Scientist: The target is a bacterial diphthine--ammonia ligase, or possibly one domain of it.

Its sequence is: MTAPLFVMSWSGGKDSCLALWRTLQSGARPLALLSMLDETGARSRSHGISPEVLQAQVEALAIPLVTGSATWGEYEAVFVAQLQALKAQGAEMAVFGDIDLQPHRDWEEKVCAAAGLQAVLPLWQEQRLDLVREFVDAGFVATIVVIRNDLMAADYLGQVLDHALIARMQSEGIDPCGEGGEFHTLVTAGPLFAQALPLREKARHQHDKYSMLEFELSDSI

The starting minibinder, 65 residues long, is: MTMTLEEAKELFDEAIDAGVSDIFGVAEELAEILRNSPGITEETMREFEDHMNEKMLFDSTFFYN

A model of the two together, with the target as the first chain:
């Protein structure tokens, strides 16, 4: 009997990365990463990253990428269709990086059931601080690419999530796991990555309620 | 059933604030009703999409970790 084949719901951030890491450690085999893009295909729905940066992550992970493009009104139907196609290719499980938000789990179980897949949440109901420390201790490198302006100082944007930053967040009353939407990350290196991503800052975007850091591939010479 | 852009925005925001687990089903339903409403253009549909995108980024944690 071969190890089960899975698709990873891929945000490019720390939680989906840790969930992928744990699932690979369990002996399951990756079929694909699944990412959803906006209706134009220009940006990831999860972190607003460009397809170029997403593809660089995929190349470094050496796991095929599957994408769907959708408006929010089309999102579930496109997601289910992608899961159904992956089921037909032999996927048995879809893996998600959610930790403790029941509405997320409910939706994930719904769409997996519609596609005949098992929803697997490797991080479910584990302690948030323990998970973010495991991520850092494993050697992954993640940069903060979105912050909520009312919850975090502007200088957090662009910083690497390490133990010092975790301690700073704790001292400021910020959940270092960011599970309440305080911040979002982009993973750029670590044990699963063949090489660190060759990225450079392209722009910073300040909105009323949040700020974002946009990366592009460097001219790697 | 029909609605205005402002009504669709308000209903979406209320669903997010209430923590409904089927937020994508809500988005689908609201977009369909709005699209079939009198005088609604593709620009109005893009405005609704932009509103939902901003609300999801700020007030939802669904995909950002």
């Amino acid at each position: 009997m071969t190890a089960p084949l899975f698709v990873m719901s891929w945000s490019g951030g720390k939680d989906s990365c840790l969930a992928l890491w744990r699932t690979l450690q369990s002996g399951a085999r990756p079929l694909a990463l699944l990412s959803m893009l906006d209706e134009t295909g220009a940006r990831s729905r999860s972190h607003g990253i460009s397809p170029e940066v997403l593809q660089a992550q995929v190349e470094a992970l050496a796991i095929p990428l599957v994408t769907g493009s959708a408006t929010w009104g089309e999102y579930e139907a496109v997601f289910v269709a992608q899961l159904q196609a992956l089921k037909a290719q032999g996927a048995e499980m879809a893996v998600f990086g959610d930790i403790d938000l029941q509405p997320h789990r409910d939706w994930e179980e719904k769409v997996c059931a519609a596609a005949g897949l098992q929803a697997v949440l490797p991080l479910w109901q584990e302690q948030r601080l323990d998970l973010v420390r495991e991520f850092v201790d494993a050697g992954f490198v993640a940069t903060i690419v979105v912050i909520r302006n009312d919850l975090m100082a502007a200088d957090y944007l662009g910083q690497v999530l390490d133990h010092a930053l975790i301690a700073r967040m704790q001292s400021e009353g910020i959940d270092p796991c960011g599970e309440g939407g305080e911040f979002h990350t982009l993973v750029t290196a670590g044990p699963l990555f063949a090489q660190a991503l060759p990225l450079r800052e392209k722009a910073r975007h300040q909105h009323d309620k949040y700020s974002m850091l946009e990366f592009e591939l460097s001219d790697s010479i | 059933m029909t609605m205005t852009l402002e009504e669709a925005k308000e209903l979406f925001d209320e669903a997010i604030d209430a923590g409904v687990s089927d937020i994508f089903g809500v988005a689908e339903e609201l977009a369909e009703i709005l699209r079939n409403s009198p005088g609604i253009t593709e620009e109005t549909m893009r405005e609704f999409e932009d509103h939902m995108n901003e609300k999801m980024l700020f007030d939802s944690t669904f995909f950002y970790n």

What does the site look like?

Colleague: The target offers an aromatic patch at W72, Y75 and W107, with R45 nearby. The site continues past H104 to H184 and the stretch around D15, and out to R148, K209 and Y210. The binder meets it with its second and third helices and its tail loop. Structures and binding changes alike are computed predictions, not laboratory measurements.

Scientist: Each candidate is compared with the best design so far, the parent. What does F to P at position 58 do?

Colleague: It is expected to hurt. In the binder's third helix, F58 rests against the target's R148 and K209, and the proline candidate has no reliable placement. Proline removes both the aromatic ring and a backbone hydrogen-bond donor, so lost packing or a distorted helix could be responsible.

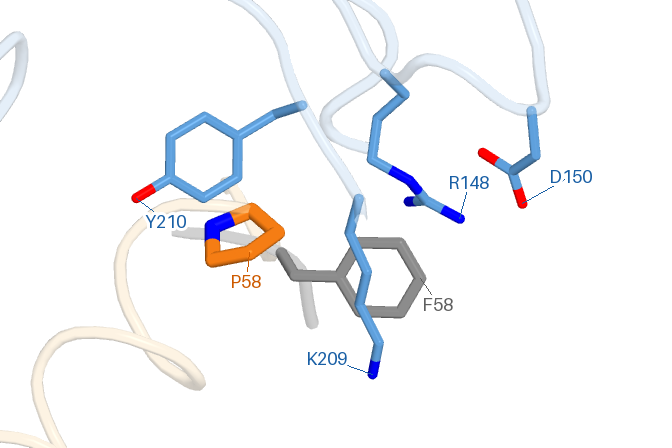
F to P at position 58, with the old side chain gray, the new one orange and target residues R148, D150, K209 and Y210 blue. Throughout, dashed lines are the polar contacts of just the one model drawn; only those that persist from model to model count as bonds in the text.

Scientist: And E to D at position 49, with M to R at position 52?

Colleague: Predicted binding is weaker. In the third helix, E49 forms a salt bridge with target R45, while M52 lies against target W72. The new arrangement is uncertain. A shorter acid or a charge replacing hydrophobic packing might be the cause, but this pair cannot separate them.

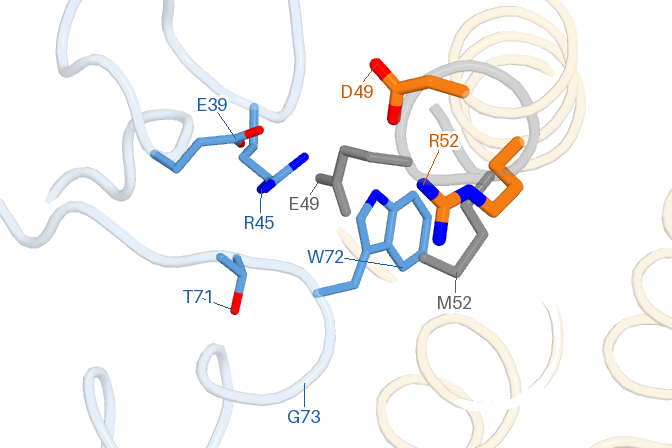
E to D at position 49 and M to R at position 52, near target R45 and W72.

Scientist: What about N to M at position 53 and L to Y at position 57?

Colleague: That scores below the parent. The binder's N53 hydrogen-bonds to target R45 and W72, and L57, a helical turn later, touches target Y210. No dependable pose emerges for the candidate. Methionine cannot reproduce those bonds and tyrosine needs more room, so either may contribute.

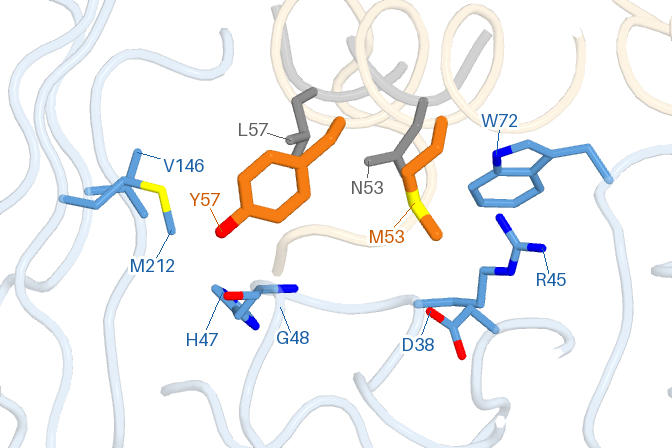
N to M at position 53 and L to Y at position 57, near target R45, H47 and W72.

Scientist: How does F to V at position 24 fare with F to Y at position 63?

Colleague: The pair is predicted to impair binding. F24 in the binder's second helix and F63 in its tail both contact target W72 and Y75, with F24 also reaching target W107. Valine may cover this patch poorly, or the added hydroxyl may fit badly, but the new contacts are unresolved.

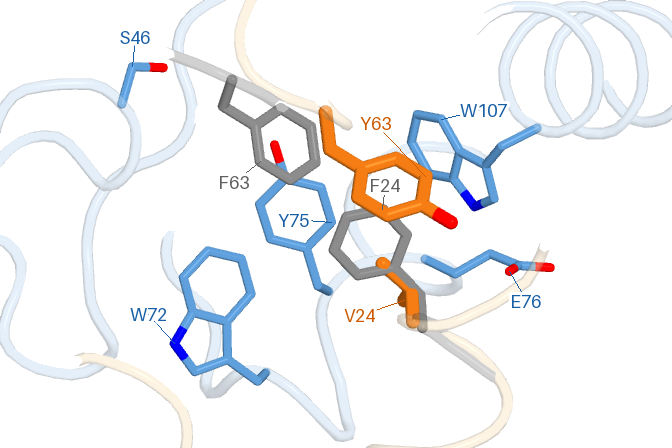
F to V at position 24 and F to Y at position 63, laid onto the parent's pose near target W72, Y75 and W107.

Scientist: And the reverse, F to Y at position 24 and F to V at position 63?

Colleague: Predicted binding is about unchanged, so the parent stays. The binder's Y24 keeps the aromatic contacts, while V63 only grazes target S46 and H104. This suggests that a ring matters more at 24 than at 63.

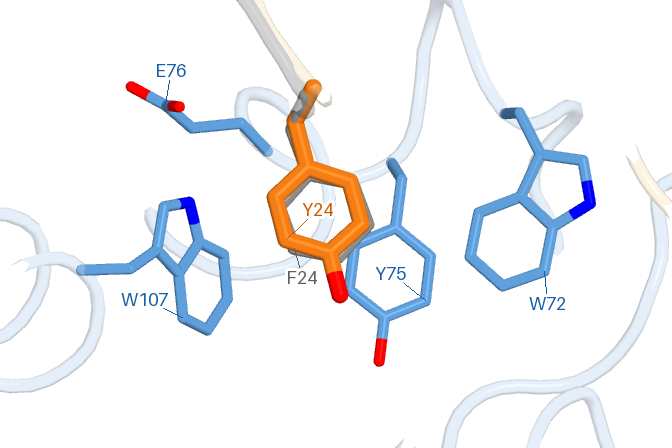
F to Y at position 24, near target W72, Y75 and W107.

Scientist: At the tail's end, what about Y to S at position 64 and N to R at position 65?

Colleague: That scores level with the parent and is not kept. Serine gives up the tyrosine's packing against target S46, H47 and H184. Arginine reaches H184 and, like asparagine, makes backbone bonds around target D15. Gains may offset losses.

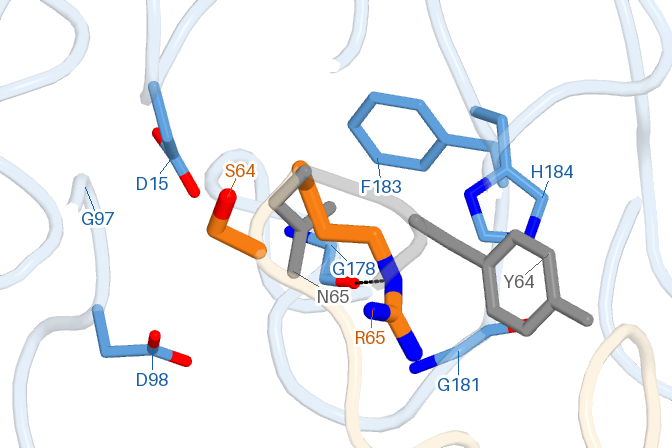
Y to S at position 64 and N to R at position 65, near target D15, G178 and H184.

Scientist: What happens with F to W at position 24 and E to N at position 28?

Colleague: Predicted binding is reduced. The parent's F24 sits on the aromatic patch and its E28 against target G73, whereas the candidate cannot be placed with confidence. Tryptophan may be too bulky, though the swap at 28 could also matter.

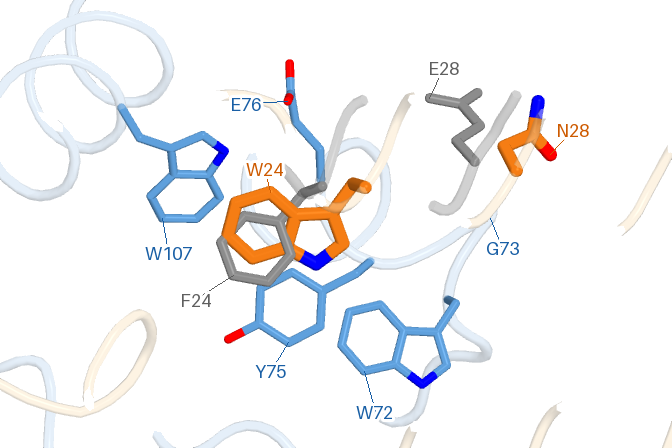
F to W at position 24 and E to N at position 28, near target W72, G73 and W107.

Scientist: How about E to D at position 49 with D to Y at position 59?

Colleague: Predicted binding is improved, and this becomes the parent. The binder's D49 retains the salt bridge to target R45 and a hydrogen bond to the backbone of target W72. In the tail, D59 has no steady contact, while Y59 bonds through its backbone to target H104. Neither swap earns sole credit, but the tolerated aspartate makes arginine at 52 the likelier problem in the earlier pair.

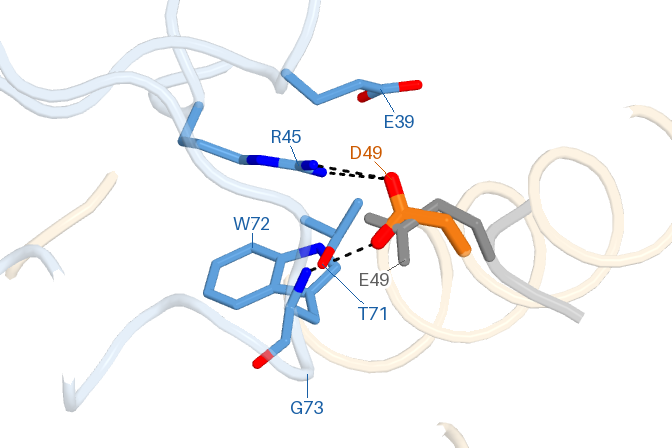
E to D at position 49, near target E39, R45, T71 and W72.

Scientist: What follows from N to S at position 53 and F to G at position 62?

Colleague: Together they are expected to help, and both carry forward. Serine preserves the hydrogen bonds to target R45 and W72. Tail position 62 trades packing against target W107 for a backbone bond to target D98. Glycine's flexibility may let the loop settle better, although its effect is not isolated.

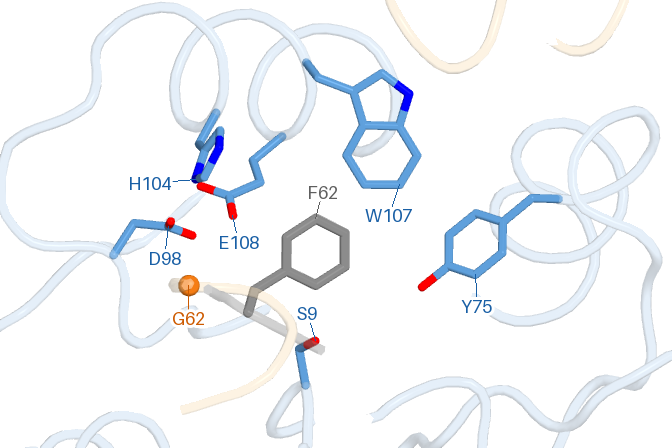
F to G at position 62, near target D98, H104 and W107.

Scientist: And E to D at position 54 with N to E at position 65?

Colleague: Predicted binding is much the same, and the parent stands. The binder's D54 adds a hydrogen bond to the existing contact with target Y210. Its E65 gains bonds to target T185 but brings a negative charge near target D15, which may cancel the benefit.

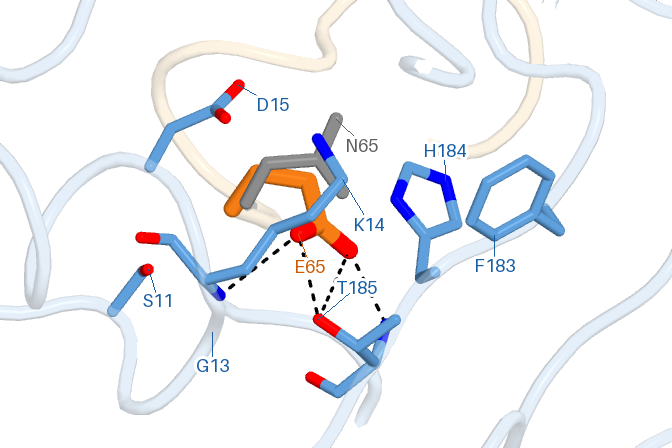
N to E at position 65, near target D15, H184 and T185.

Scientist: What about M to E at position 56 and S to N at position 60?

Colleague: The candidate scores below the parent. In the third helix, M56 leans on target W72, while glutamate finds no lasting partner. Tail position 60 goes from brushing target H104 to hydrogen-bonding with target H184. The lost hydrophobic contact plausibly outweighs that gain.

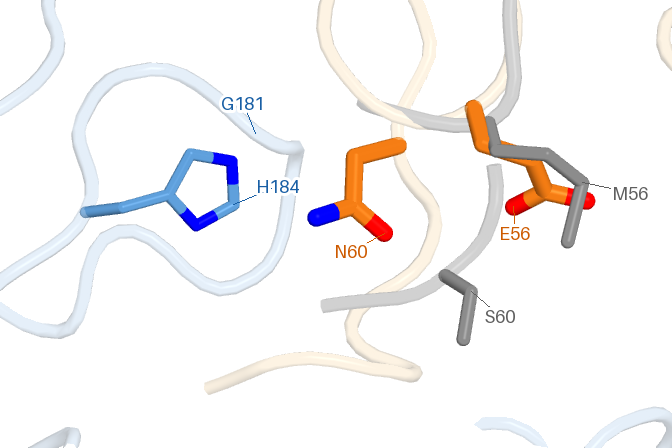
M to E at position 56 and S to N at position 60, with the old binder laid onto the new pose near target G181 and H184.

Scientist: What does E to K at position 28 do?

Colleague: It is predicted to improve binding, giving a new parent. Both side chains touch target G73, so the contacts do not explain it. Perhaps a positive charge better suits the neighborhood of target E76, though no salt bridge appears.

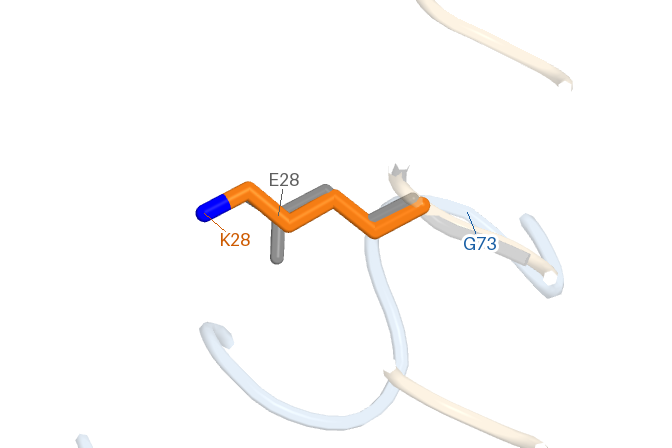
E to K at position 28, near target G73.

Scientist: And D to T at position 49 with L to S at position 57?

Colleague: Predicted binding is far weaker, with no trustworthy pose. Threonine lacks the charge that pairs with target R45, and serine lacks the hydrophobic bulk that meets target Y210. Either loss could loosen the third helix's hold.

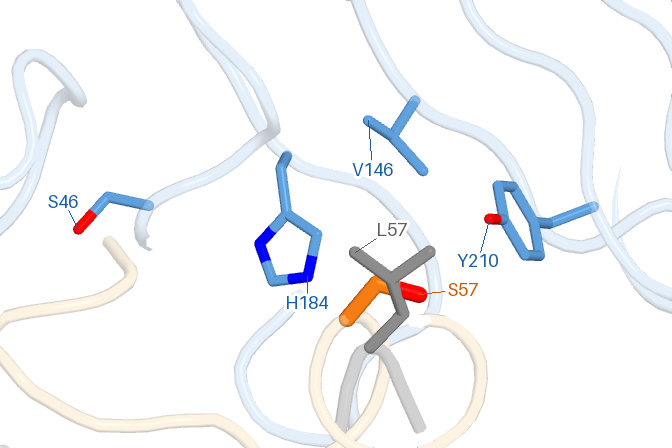
L to S at position 57, near target V146, H184 and Y210.

Scientist: How does F to L at position 63 compare?

Colleague: It scores about even with the parent and is not adopted. Here the binder's F63 touches target H104, while leucine nestles against target Y75, F79, F96 and W107. The extra hydrophobic contacts bring no evident advantage.

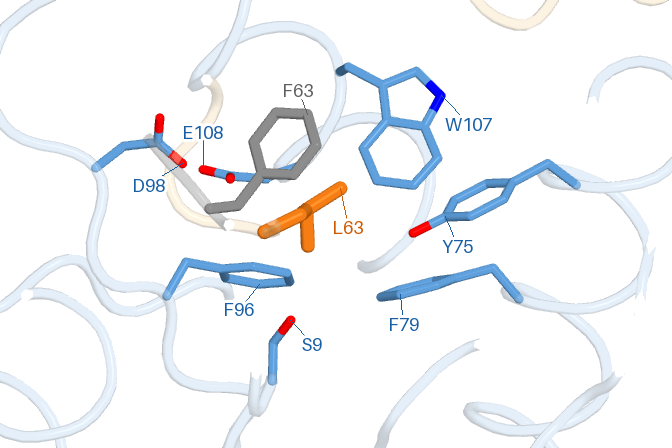
F to L at position 63, near target Y75, F79, F96 and W107.

Scientist: What about D to L at position 49?

Colleague: That is expected to hurt greatly. Leucine still touches target T71 but loses the salt bridge to target R45 and the bond to the backbone of target W72. Since leucine roughly resembles aspartate in shape, this lone swap points to the carboxylate as the important feature.

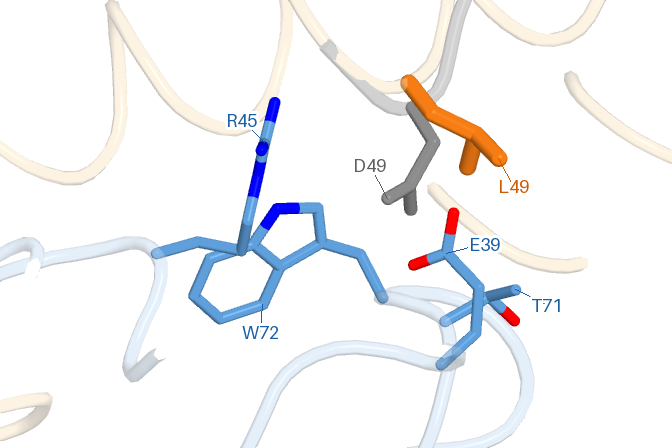
D to L at position 49, near target R45, T71 and W72.

Scientist: And F to I at position 63?

Colleague: Predicted binding is essentially unchanged, so phenylalanine stays. Isoleucine loses the contact with target H104 and finds no steady replacement. Together with the valine and leucine candidates, this suggests that the side chain contributes little.

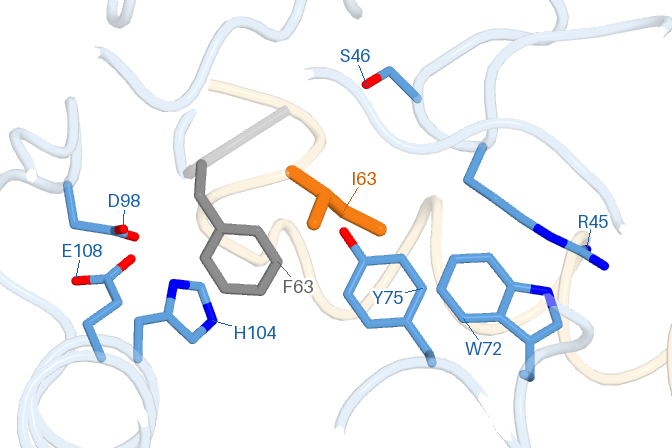
F to I at position 63, near target S46, Y75 and H104.

Scientist: What happens with D to Y at position 49 and G to L at position 62?

Colleague: It scores far below the parent. Tyrosine keeps only the contact with target T71, while leucine engages target H104 in place of glycine's faint contacts in this parent. Losing the acid could account for the drop, as with leucine at 49, though a stiffer tail may add to it.

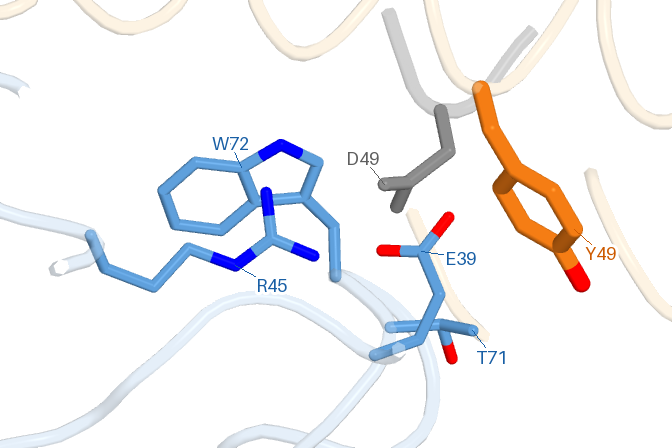
D to Y at position 49, near target R45, T71 and W72.

Scientist: And F to Y at position 58?

Colleague: Predicted binding holds about steady, and the swap is not kept. Tyrosine preserves the packing against target R148, K209 and Y210 and adds hydrogen bonds to R148 and Y210. Those may merely replace bonds to water.

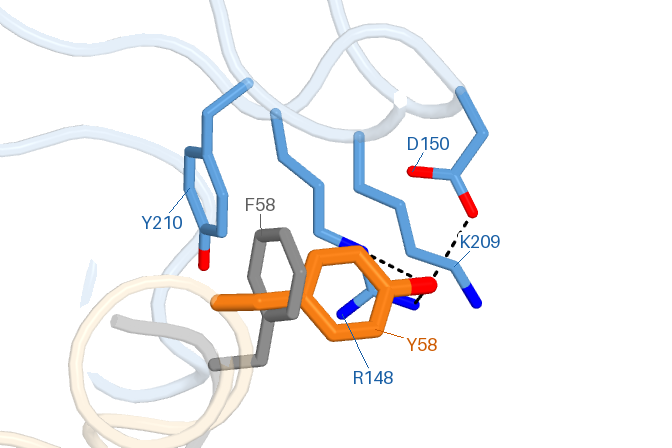
F to Y at position 58, near target R148, K209 and Y210.

Scientist: Which design comes out best overall?

Colleague: The one carrying E to K at position 28, E to D at position 49, N to S at position 53, D to Y at position 59 and F to G at position 62. Its predicted binding is far stronger than the starting design's, and its interface is modelled with confidence.

Its sequence is: MTMTLEEAKELFDEAIDAGVSDIFGVAKELAEILRNSPGITEETMREFDDHMSEKMLFYSTGFYN

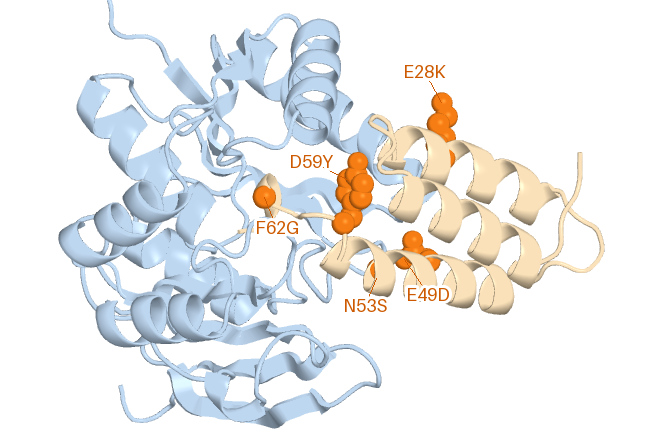
The whole final complex, with the target pale blue, the binder pale orange and side chains that differ from the start as orange spheres.

Scientist: So what does this target want from a binder?

Colleague: Most clearly, the predictions favor an acid at binder position 49, pairing with target R45 and bonding to the backbone of target W72. A small hydrogen-bonding side chain at 53, serine or asparagine, serves the same target residues. Around the aromatic patch they favor phenylalanine or tyrosine at 24 and methionines at 52 and 56, and toward target Y210, leucine at 57, though those lessons come from paired swaps. Single swaps support an aromatic ring at 58 and lysine over glutamate at 28.

In the tail, tyrosine at 59 and glycine at 62 belong to favored pairs, while positions 63 to 65 accept several replacements without predicted gain. The predictions argue against removing the acid at 49 or putting proline at 58 and, more tentatively, against charges at 52 or 56 and markedly smaller or larger side chains at 24 or 57.